The starting design was a 72-residue minibinder directed against the bacterial iron-sulfur cluster repair protein YtfE.

Target sequence: MKATEALKHEHEAVKLMMRIMEAISARIRSGIKVQRQDLDNMTDFLRVFVDQCHHAKEEDILFPVLEDAGIPKTGGPIGVMLAEHELGREYTRNISRNLINFEAADNSRAIELAKNMKAYIELLDEHILKENDVLFQMADKVLTEEVQEKLYDRFEELEEEVIGLGKHEELHKMLEKMSAVYLT

Starting binder sequence: MIKKIRELVEKLRKKYGLPDEATGYLWMLFFAGIQNGDFKVERFGLSKFSEEEIEKLKKALEEVLEAYYEEQ

Here is the predicted structure of the unmutated complex.
Amino acid sequence: MKATEALKHEHEAVKLMMRIMEAISARIRSGIKVQRQDLDNMTDFLRVFVDQCHHAKEEDILFPVLEDAGIPKTGGPIGVMLAEHELGREYTRNISRNLINFEAADNSRAIELAKNMKAYIELLDEHILKENDVLFQMADKVLTEEVQEKLYDRFEELEEEVIGLGKHEELHKMLEKMSAVYLT
Amino acid sequence: MIKKIRELVEKLRKKYGLPDEATGYLWMLFFAGIQNGDFKVERFGLSKFSEEEIEKLKKALEEVLEAYYEEQ
């Protein structure tokens, strides 16, 4: 499998969580109680799947190879992606901070949490667009199929080290359950 | 070709008074444009930039694409 195709497949899971987060954010702004487990599943997904796994595959494995192939980092596409990854980490930290002792009845904290969630969603939606439509298209032009397969193998190794075997299945089941609650 | 385009992108960023981070975005817009002749700047996810900055990016993109195609 191409490494870029594997990352595009993971983007579908991220996009689904973004839609779930939009619905959660709307309920929070309206003062509607959201189950604490759903908020914990949300932040776990952002920290583990998005940052520790998905962005690590990009930052530690894909982007160095793209830079060696001539795609610019500083003042170029890779630098844009890295800066957006860091901003996403900042929003994830803010969301986690907002959830410490969070109570839906606290209107000012609900507004702050929803604001950080909206900022994160917008950042990630635009980020995925740039990766799918521009950076990964550039990657497919400069990388051979053999290199793509080797990168994919390294992705599989990283995933096993970071989150372990079977975690993808657990995350998909979690997303399906949350989708049924929030997106019907 | 990449070195020449890099120099032109930075020159055009300065010409239009765009912030430093716009250089990388102009690069990505350029690559999108040469990959897809029907490319629309408004589909690119530029919400961090003001409407004025987006119009400047469009003008800079036209110039870098023109330069690229003249070299072909």

All structures were computed, and every effect on binding was judged from a predicted interface rather than measured.

The binder's second helix lay across the target, with Tyr25, Trp27, Met28 and Phe31 covering a largely nonpolar surface that included target Pro72, Pro77, Val80, Val134 and Met138. The following binder loop met target Glu126, Lys130 and Val134, while the first helix reached the target loop around Thr74.

## Round 1: Gly24Glu

Gly24, in the binder's second helix, grazed target Gly75, Gly76, Pro77 and Val80. Its replacement with glutamate was predicted to be strongly deleterious. No reliable binding pose emerged, probably because a long, charged side chain could not fit so close to the target backbone.

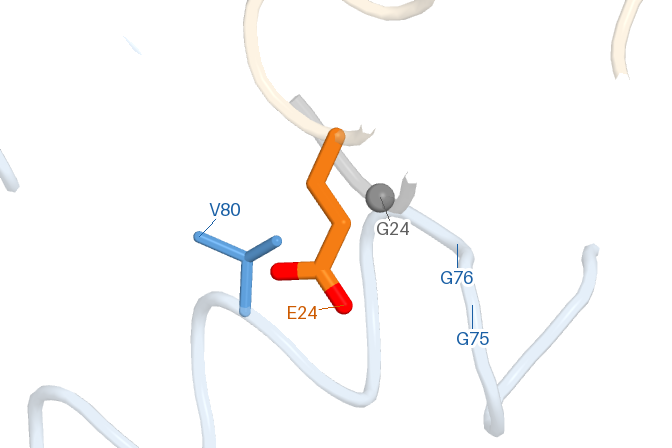
Gly24Glu, with the old residue in gray, the new side chain in orange and target Gly75, Gly76 and Val80 in blue. These views use one predicted model apiece and draw its polar contacts as dashes; some don't hold up in repeat predictions, and the text doesn't count them.

## Round 2: Phe31Asp and Leu46Glu

Acidic residues replaced binder Phe31, which rested on target Met138, and binder Leu46, a loop residue that brushed target Glu126. The pair greatly underperformed the baseline in silico and could not be placed with confidence. Lost nonpolar contact or repulsion from target Glu126 may have been responsible.

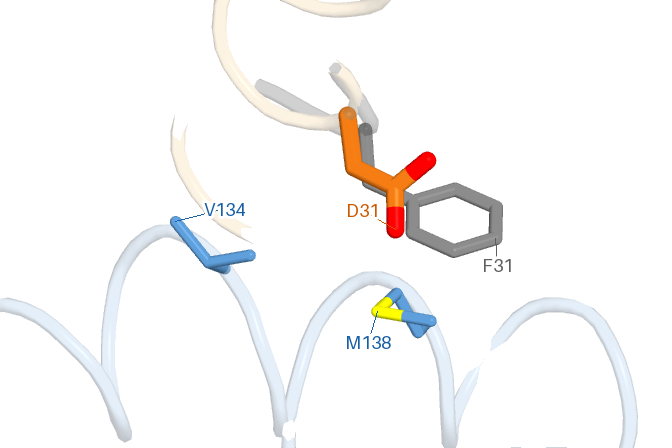
Phe31Asp beside target Val134 and Met138.

## Round 3: Met28Arg

Binder Met28, nestled among target Pro77, Val80, Met81, Lys130 and Val134, became arginine. The variant was predicted to bind far worse. Its pose was uncertain, plausibly because this mostly hydrophobic pocket could not accommodate a buried positive charge next to a lysine.

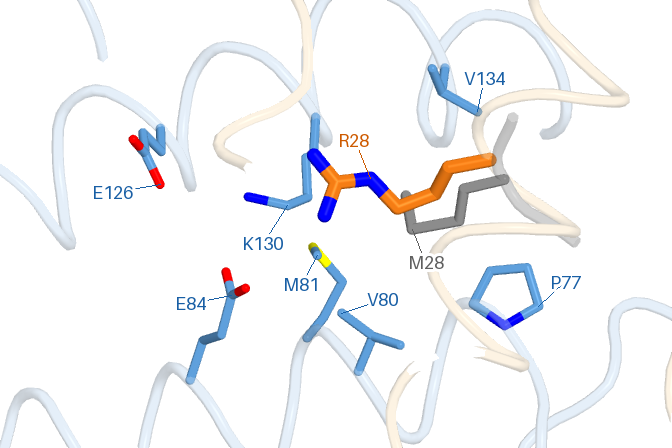
Met28Arg laid onto the baseline pose, near target Pro77, Val80, Met81, Lys130 and Val134.

## Round 4: Phe31Asn

Asparagine took the place of binder Phe31 against target Met138. This replacement was predicted to be neutral and was not retained. The smaller, uncharged side chain still met the methionine, suggesting that this contact did not require an aromatic ring.

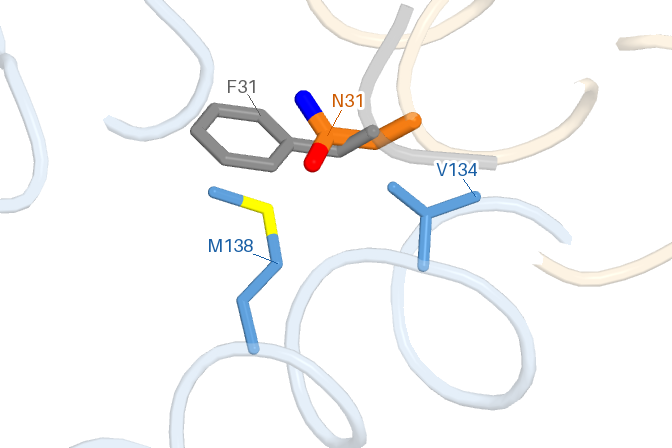
Phe31Asn with target Val134 and Met138.

## Round 5: Gly24Ala and Met28Leu

Gly24Ala added a methyl group where the binder skimmed target Gly75 and Gly76, and Met28Leu put a branched side chain into the pocket around target Met81. Together they were predicted to be highly deleterious, and no dependable complex was obtained. Either could have disturbed a close steric fit, despite being chemically conservative.

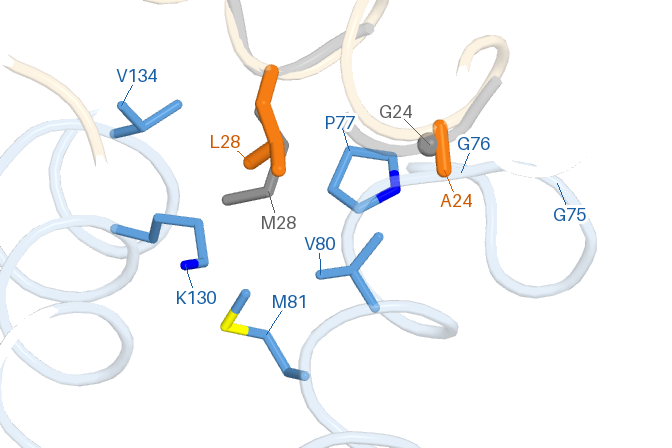
Gly24Ala and Met28Leu facing target Gly75, Gly76, Val80, Met81 and Val134.

## Round 6: Gln35Phe

Gln35, further along the binder's second helix and in faint contact with target Lys141, became phenylalanine. The variant performed on a par with the baseline in silico and was set aside. The ring lay against target Val134, Gln137, Met138 and Lys141, but this extra packing brought no evident advantage.

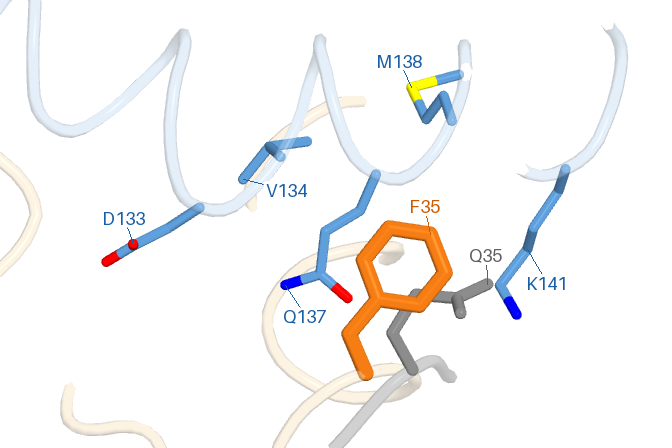
Gln35Phe near target Val134, Gln137, Met138 and Lys141.

## Round 7: Leu46Asn

Binder Leu46, only marginally in touch with target Glu126, was replaced by asparagine. Much worse binding was predicted, with no trustworthy pose. The leucine's slight target contact did not explain this; it may instead have held the binder's own loop in shape.

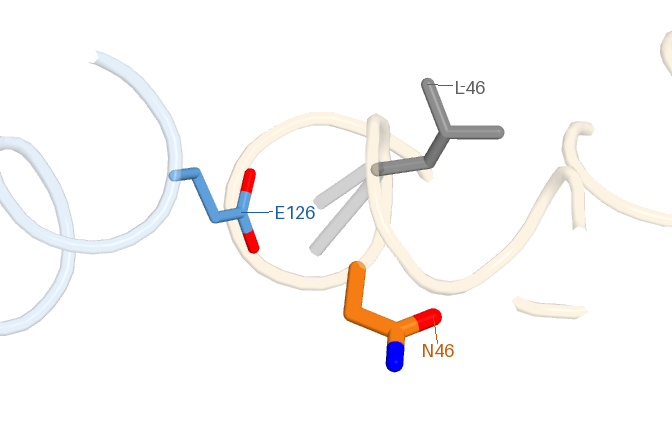
Leu46Asn beside target Glu126.

## Round 8: Arg6Gly and Gln35Glu

Glycine replaced Arg6 of the binder's first helix, which leaned on target Pro72 and hydrogen-bonded to the backbone of target Thr74. Glutamate replaced binder Gln35, which just reached target Lys141. The pair outperformed the starting design in silico and became the baseline.

Binder Gly6 made no steady target contact, whereas Glu35 packed against target Lys141 and formed a salt bridge with it. Charge pairing may have outweighed the lost arginine contacts, although neither replacement was tested alone.

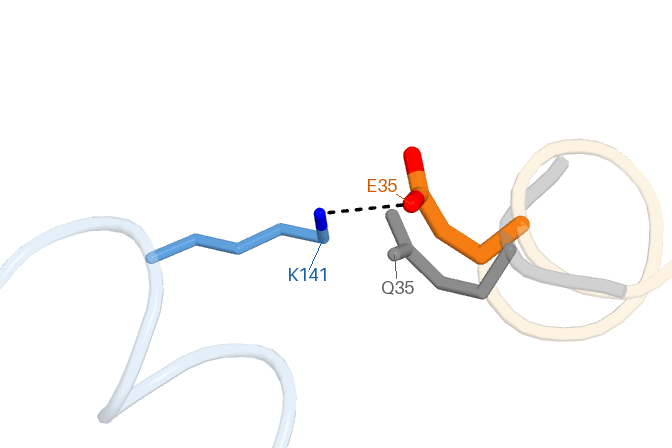
Gln35Glu beside target Lys141.

## Round 9: Tyr25Val and Phe31His

Valine replaced binder Tyr25, which lay on target Val80 and Lys130 and hydrogen-bonded to Glu84. Histidine replaced binder Phe31, which in the new baseline contacted target Val134, Gln137, Met138 and Lys141. The combination was predicted to bind far worse.

Binder Val25 retained only target Val80, and binder His31 scarcely reached target Met138. A new salt bridge between binder Lys48 and target Glu84 apparently could not offset the thinner packing at both sites.

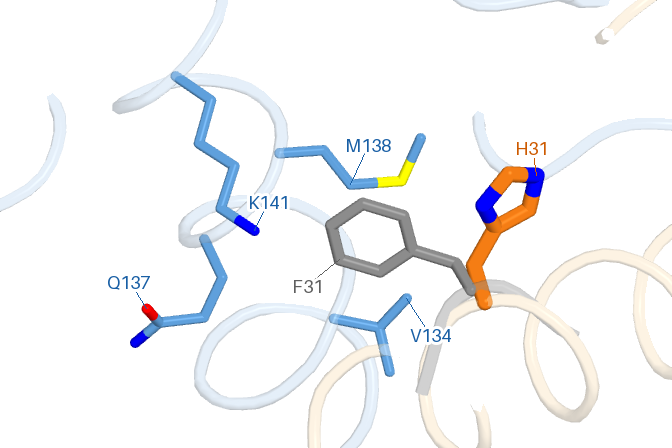
Phe31His with target Val134, Gln137, Met138 and Lys141.

## Round 10: Phe44His and Leu46Glu

In the binder loop, histidine replaced Phe44, which covered target Lys130 and Val134, and glutamate replaced Leu46, at the fringe of target Glu126. This variant underperformed severely in silico, and its placement was unresolved. Making both residues more polar may have weakened the loop's packing against the target, the binder itself, or both.

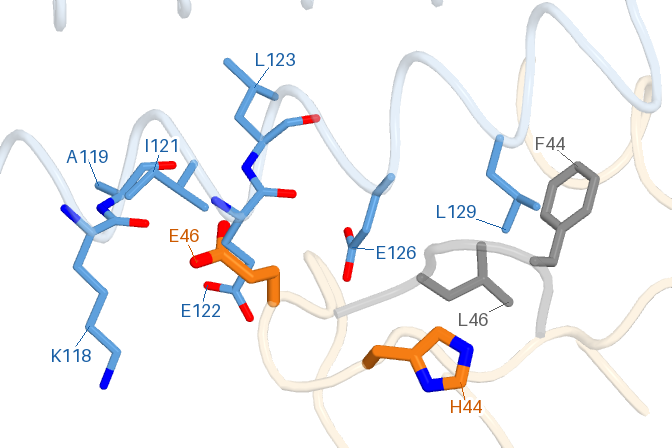
Phe44His and Leu46Glu laid onto the baseline pose, near target Glu122, Leu123, Glu126 and Leu129.

## Round 11: Tyr25Thr and Ser47Asp

Binder Tyr25, in contact with target Val80, Glu84 and Lys130, became threonine, while binder Ser47, hydrogen-bonded to target Glu126, became aspartate. The predicted effect was strongly deleterious, leaving no credible pose. Threonine probably lacked the tyrosine's reach, and aspartate may have repelled the glutamate, but these effects could not be separated.

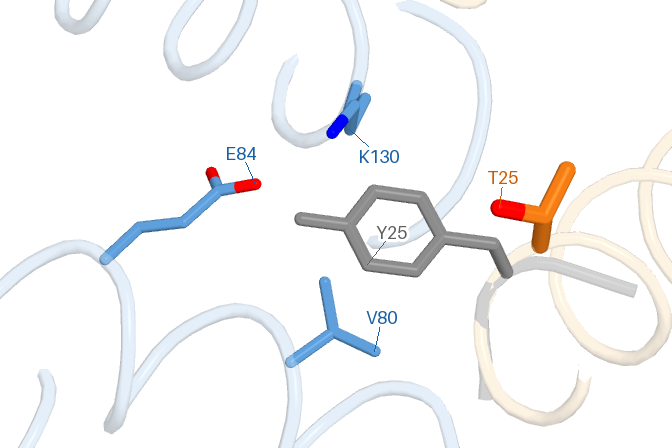
Tyr25Thr with target Val80, Glu84 and Lys130.

## Round 12: Tyr25Arg and Phe44Arg

Arginines replaced binder Tyr25 and Phe44, which both adjoined target Lys130 and touched target Val80 and Val134, respectively. The design underperformed by a wide margin in silico and had no well-defined binding mode. Exchanging two rings for positive charges around a lysine plausibly combined poorer packing with repulsion.

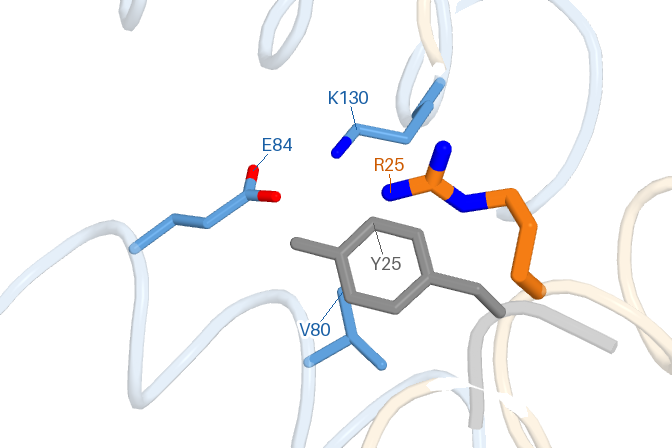
Tyr25Arg near target Val80, Glu84 and Lys130.

## Round 13: Phe31Leu

Leucine was substituted for binder Phe31, which spanned target Val134, Gln137, Met138 and Lys141. Predicted binding was about the same, and the baseline stood. Leucine touched only target Val134, again suggesting that the ring's broader contacts were dispensable.

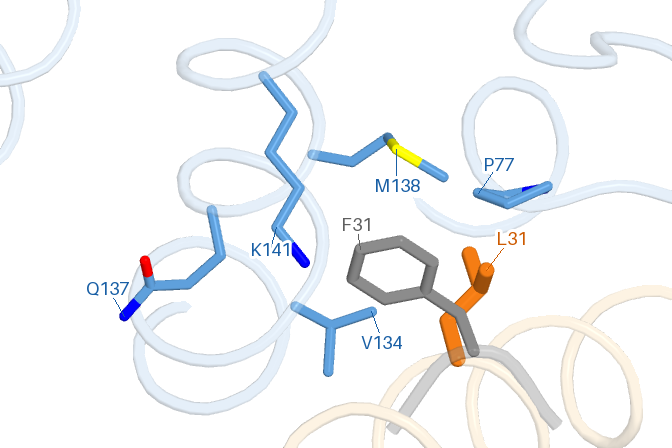
Phe31Leu with target Pro77, Val134, Gln137, Met138 and Lys141.

## Round 14: Met28Trp and Leu46Lys

Tryptophan replaced binder Met28 in the pocket lined by target Pro77, Met81 and Val134, and lysine replaced binder Leu46 near target Glu126. The pair was predicted to be very deleterious, and no convincing pose was found. The bulky indole may have overfilled the pocket, although losing the loop leucine could have sufficed, as round 7 suggested.

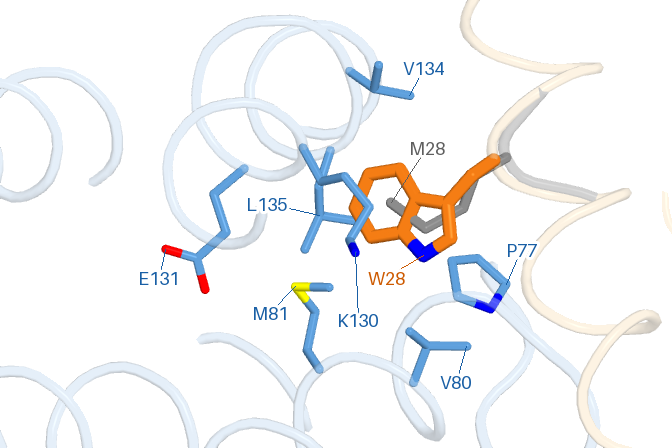
Met28Trp among target Pro77, Val80, Met81, Lys130 and Val134.

## Round 15: Phe31Asp

Aspartate, this time alone, replaced binder Phe31 opposite target Val134, Gln137, Met138 and Lys141. The variant was predicted to bind worse. Only the contact with target Met138 survived. Since asparagine and leucine had been tolerated with similarly limited contact, negative charge beside a nonpolar patch was a likelier cause than reduced size.

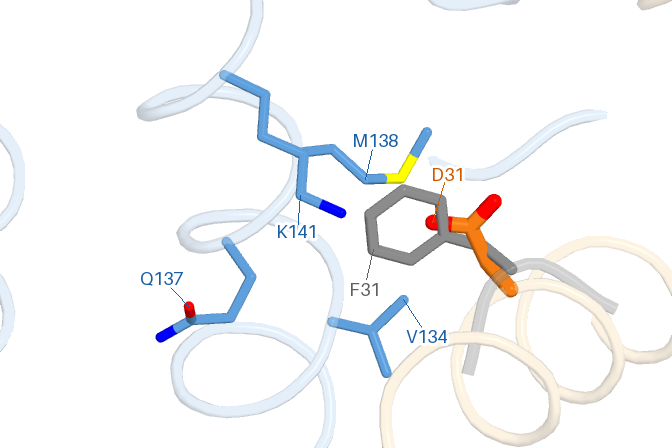
Phe31Asp facing target Val134, Gln137, Met138 and Lys141.

## Round 16: Gly45Ser

Binder Gly45, a loop residue joined to target Lys130 by a backbone hydrogen bond, became serine. The replacement was predicted to be beneficial and was carried into the baseline.

The backbone hydrogen bond now went to target Glu126. Binder Met1, Ile2 and Asp20 gained contacts with target Lys141, Val142 and Gly75, respectively, while binder Tyr25 and Ser47 lost their hydrogen bonds to target Glu84 and Glu126. Serine, being less flexible than glycine, may have reshaped the loop and reseated the binder.

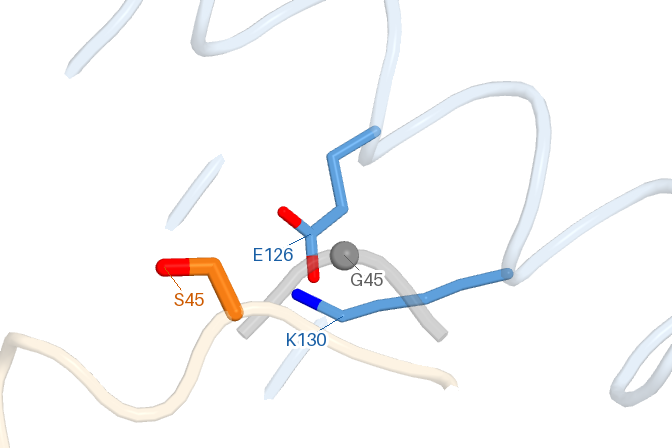
Gly45Ser with target Glu126 and Lys130.

## Round 17: Ser45Met

Methionine replaced binder Ser45, which had the backbone hydrogen bond to target Glu126. In silico, this greatly underperformed the baseline. Methionine only brushed the glutamate, and the packing gained in round 16 vanished, although binder Tyr25 and Ser47 recovered their earlier hydrogen bonds. The larger side chain probably prevented the seating that serine allowed.

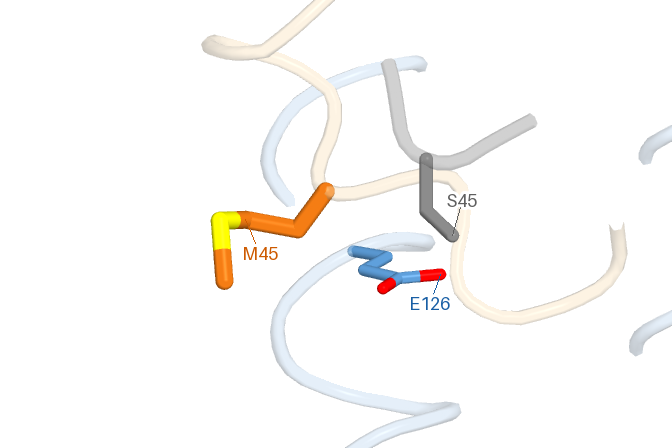
Ser45Met beside target Glu126.

## The resulting design and the target's preferences

The best design carried Arg6Gly, Gln35Glu and Gly45Ser. It was predicted to bind far better than the starting design, through a confidently modelled interface.

Final binder sequence: MIKKIGELVEKLRKKYGLPDEATGYLWMLFFAGIENGDFKVERFSLSKFSEEEIEKLKKALEEVLEAYYEEQ

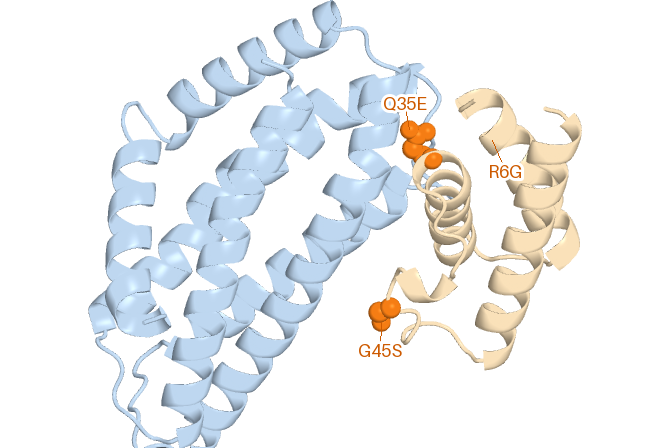
The final complex, with the target in pale blue, the binder in pale orange and side chains differing from the start as orange spheres.

The predictions favored a closely fitted hydrophobic core on the binder: flexible Met28 in the pocket around target Met81, flanked by aromatic Tyr25, Trp27 and Phe44, with glycine at position 24. Support for the rings was indirect, since Trp27 was never varied and the others changed only in paired replacements. At the rim, the favored design matched charges, pairing binder Glu35 with target Lys141 and binder Arg43 with target Asp133.

Elsewhere on the binder, the predictions favored a small serine at position 45 and leucine at 46, while position 31 accepted phenylalanine, leucine or asparagine. They argued against charge in the core at positions 24 and 28, aspartate at 31, a long side chain at 45 and a polar one at 46.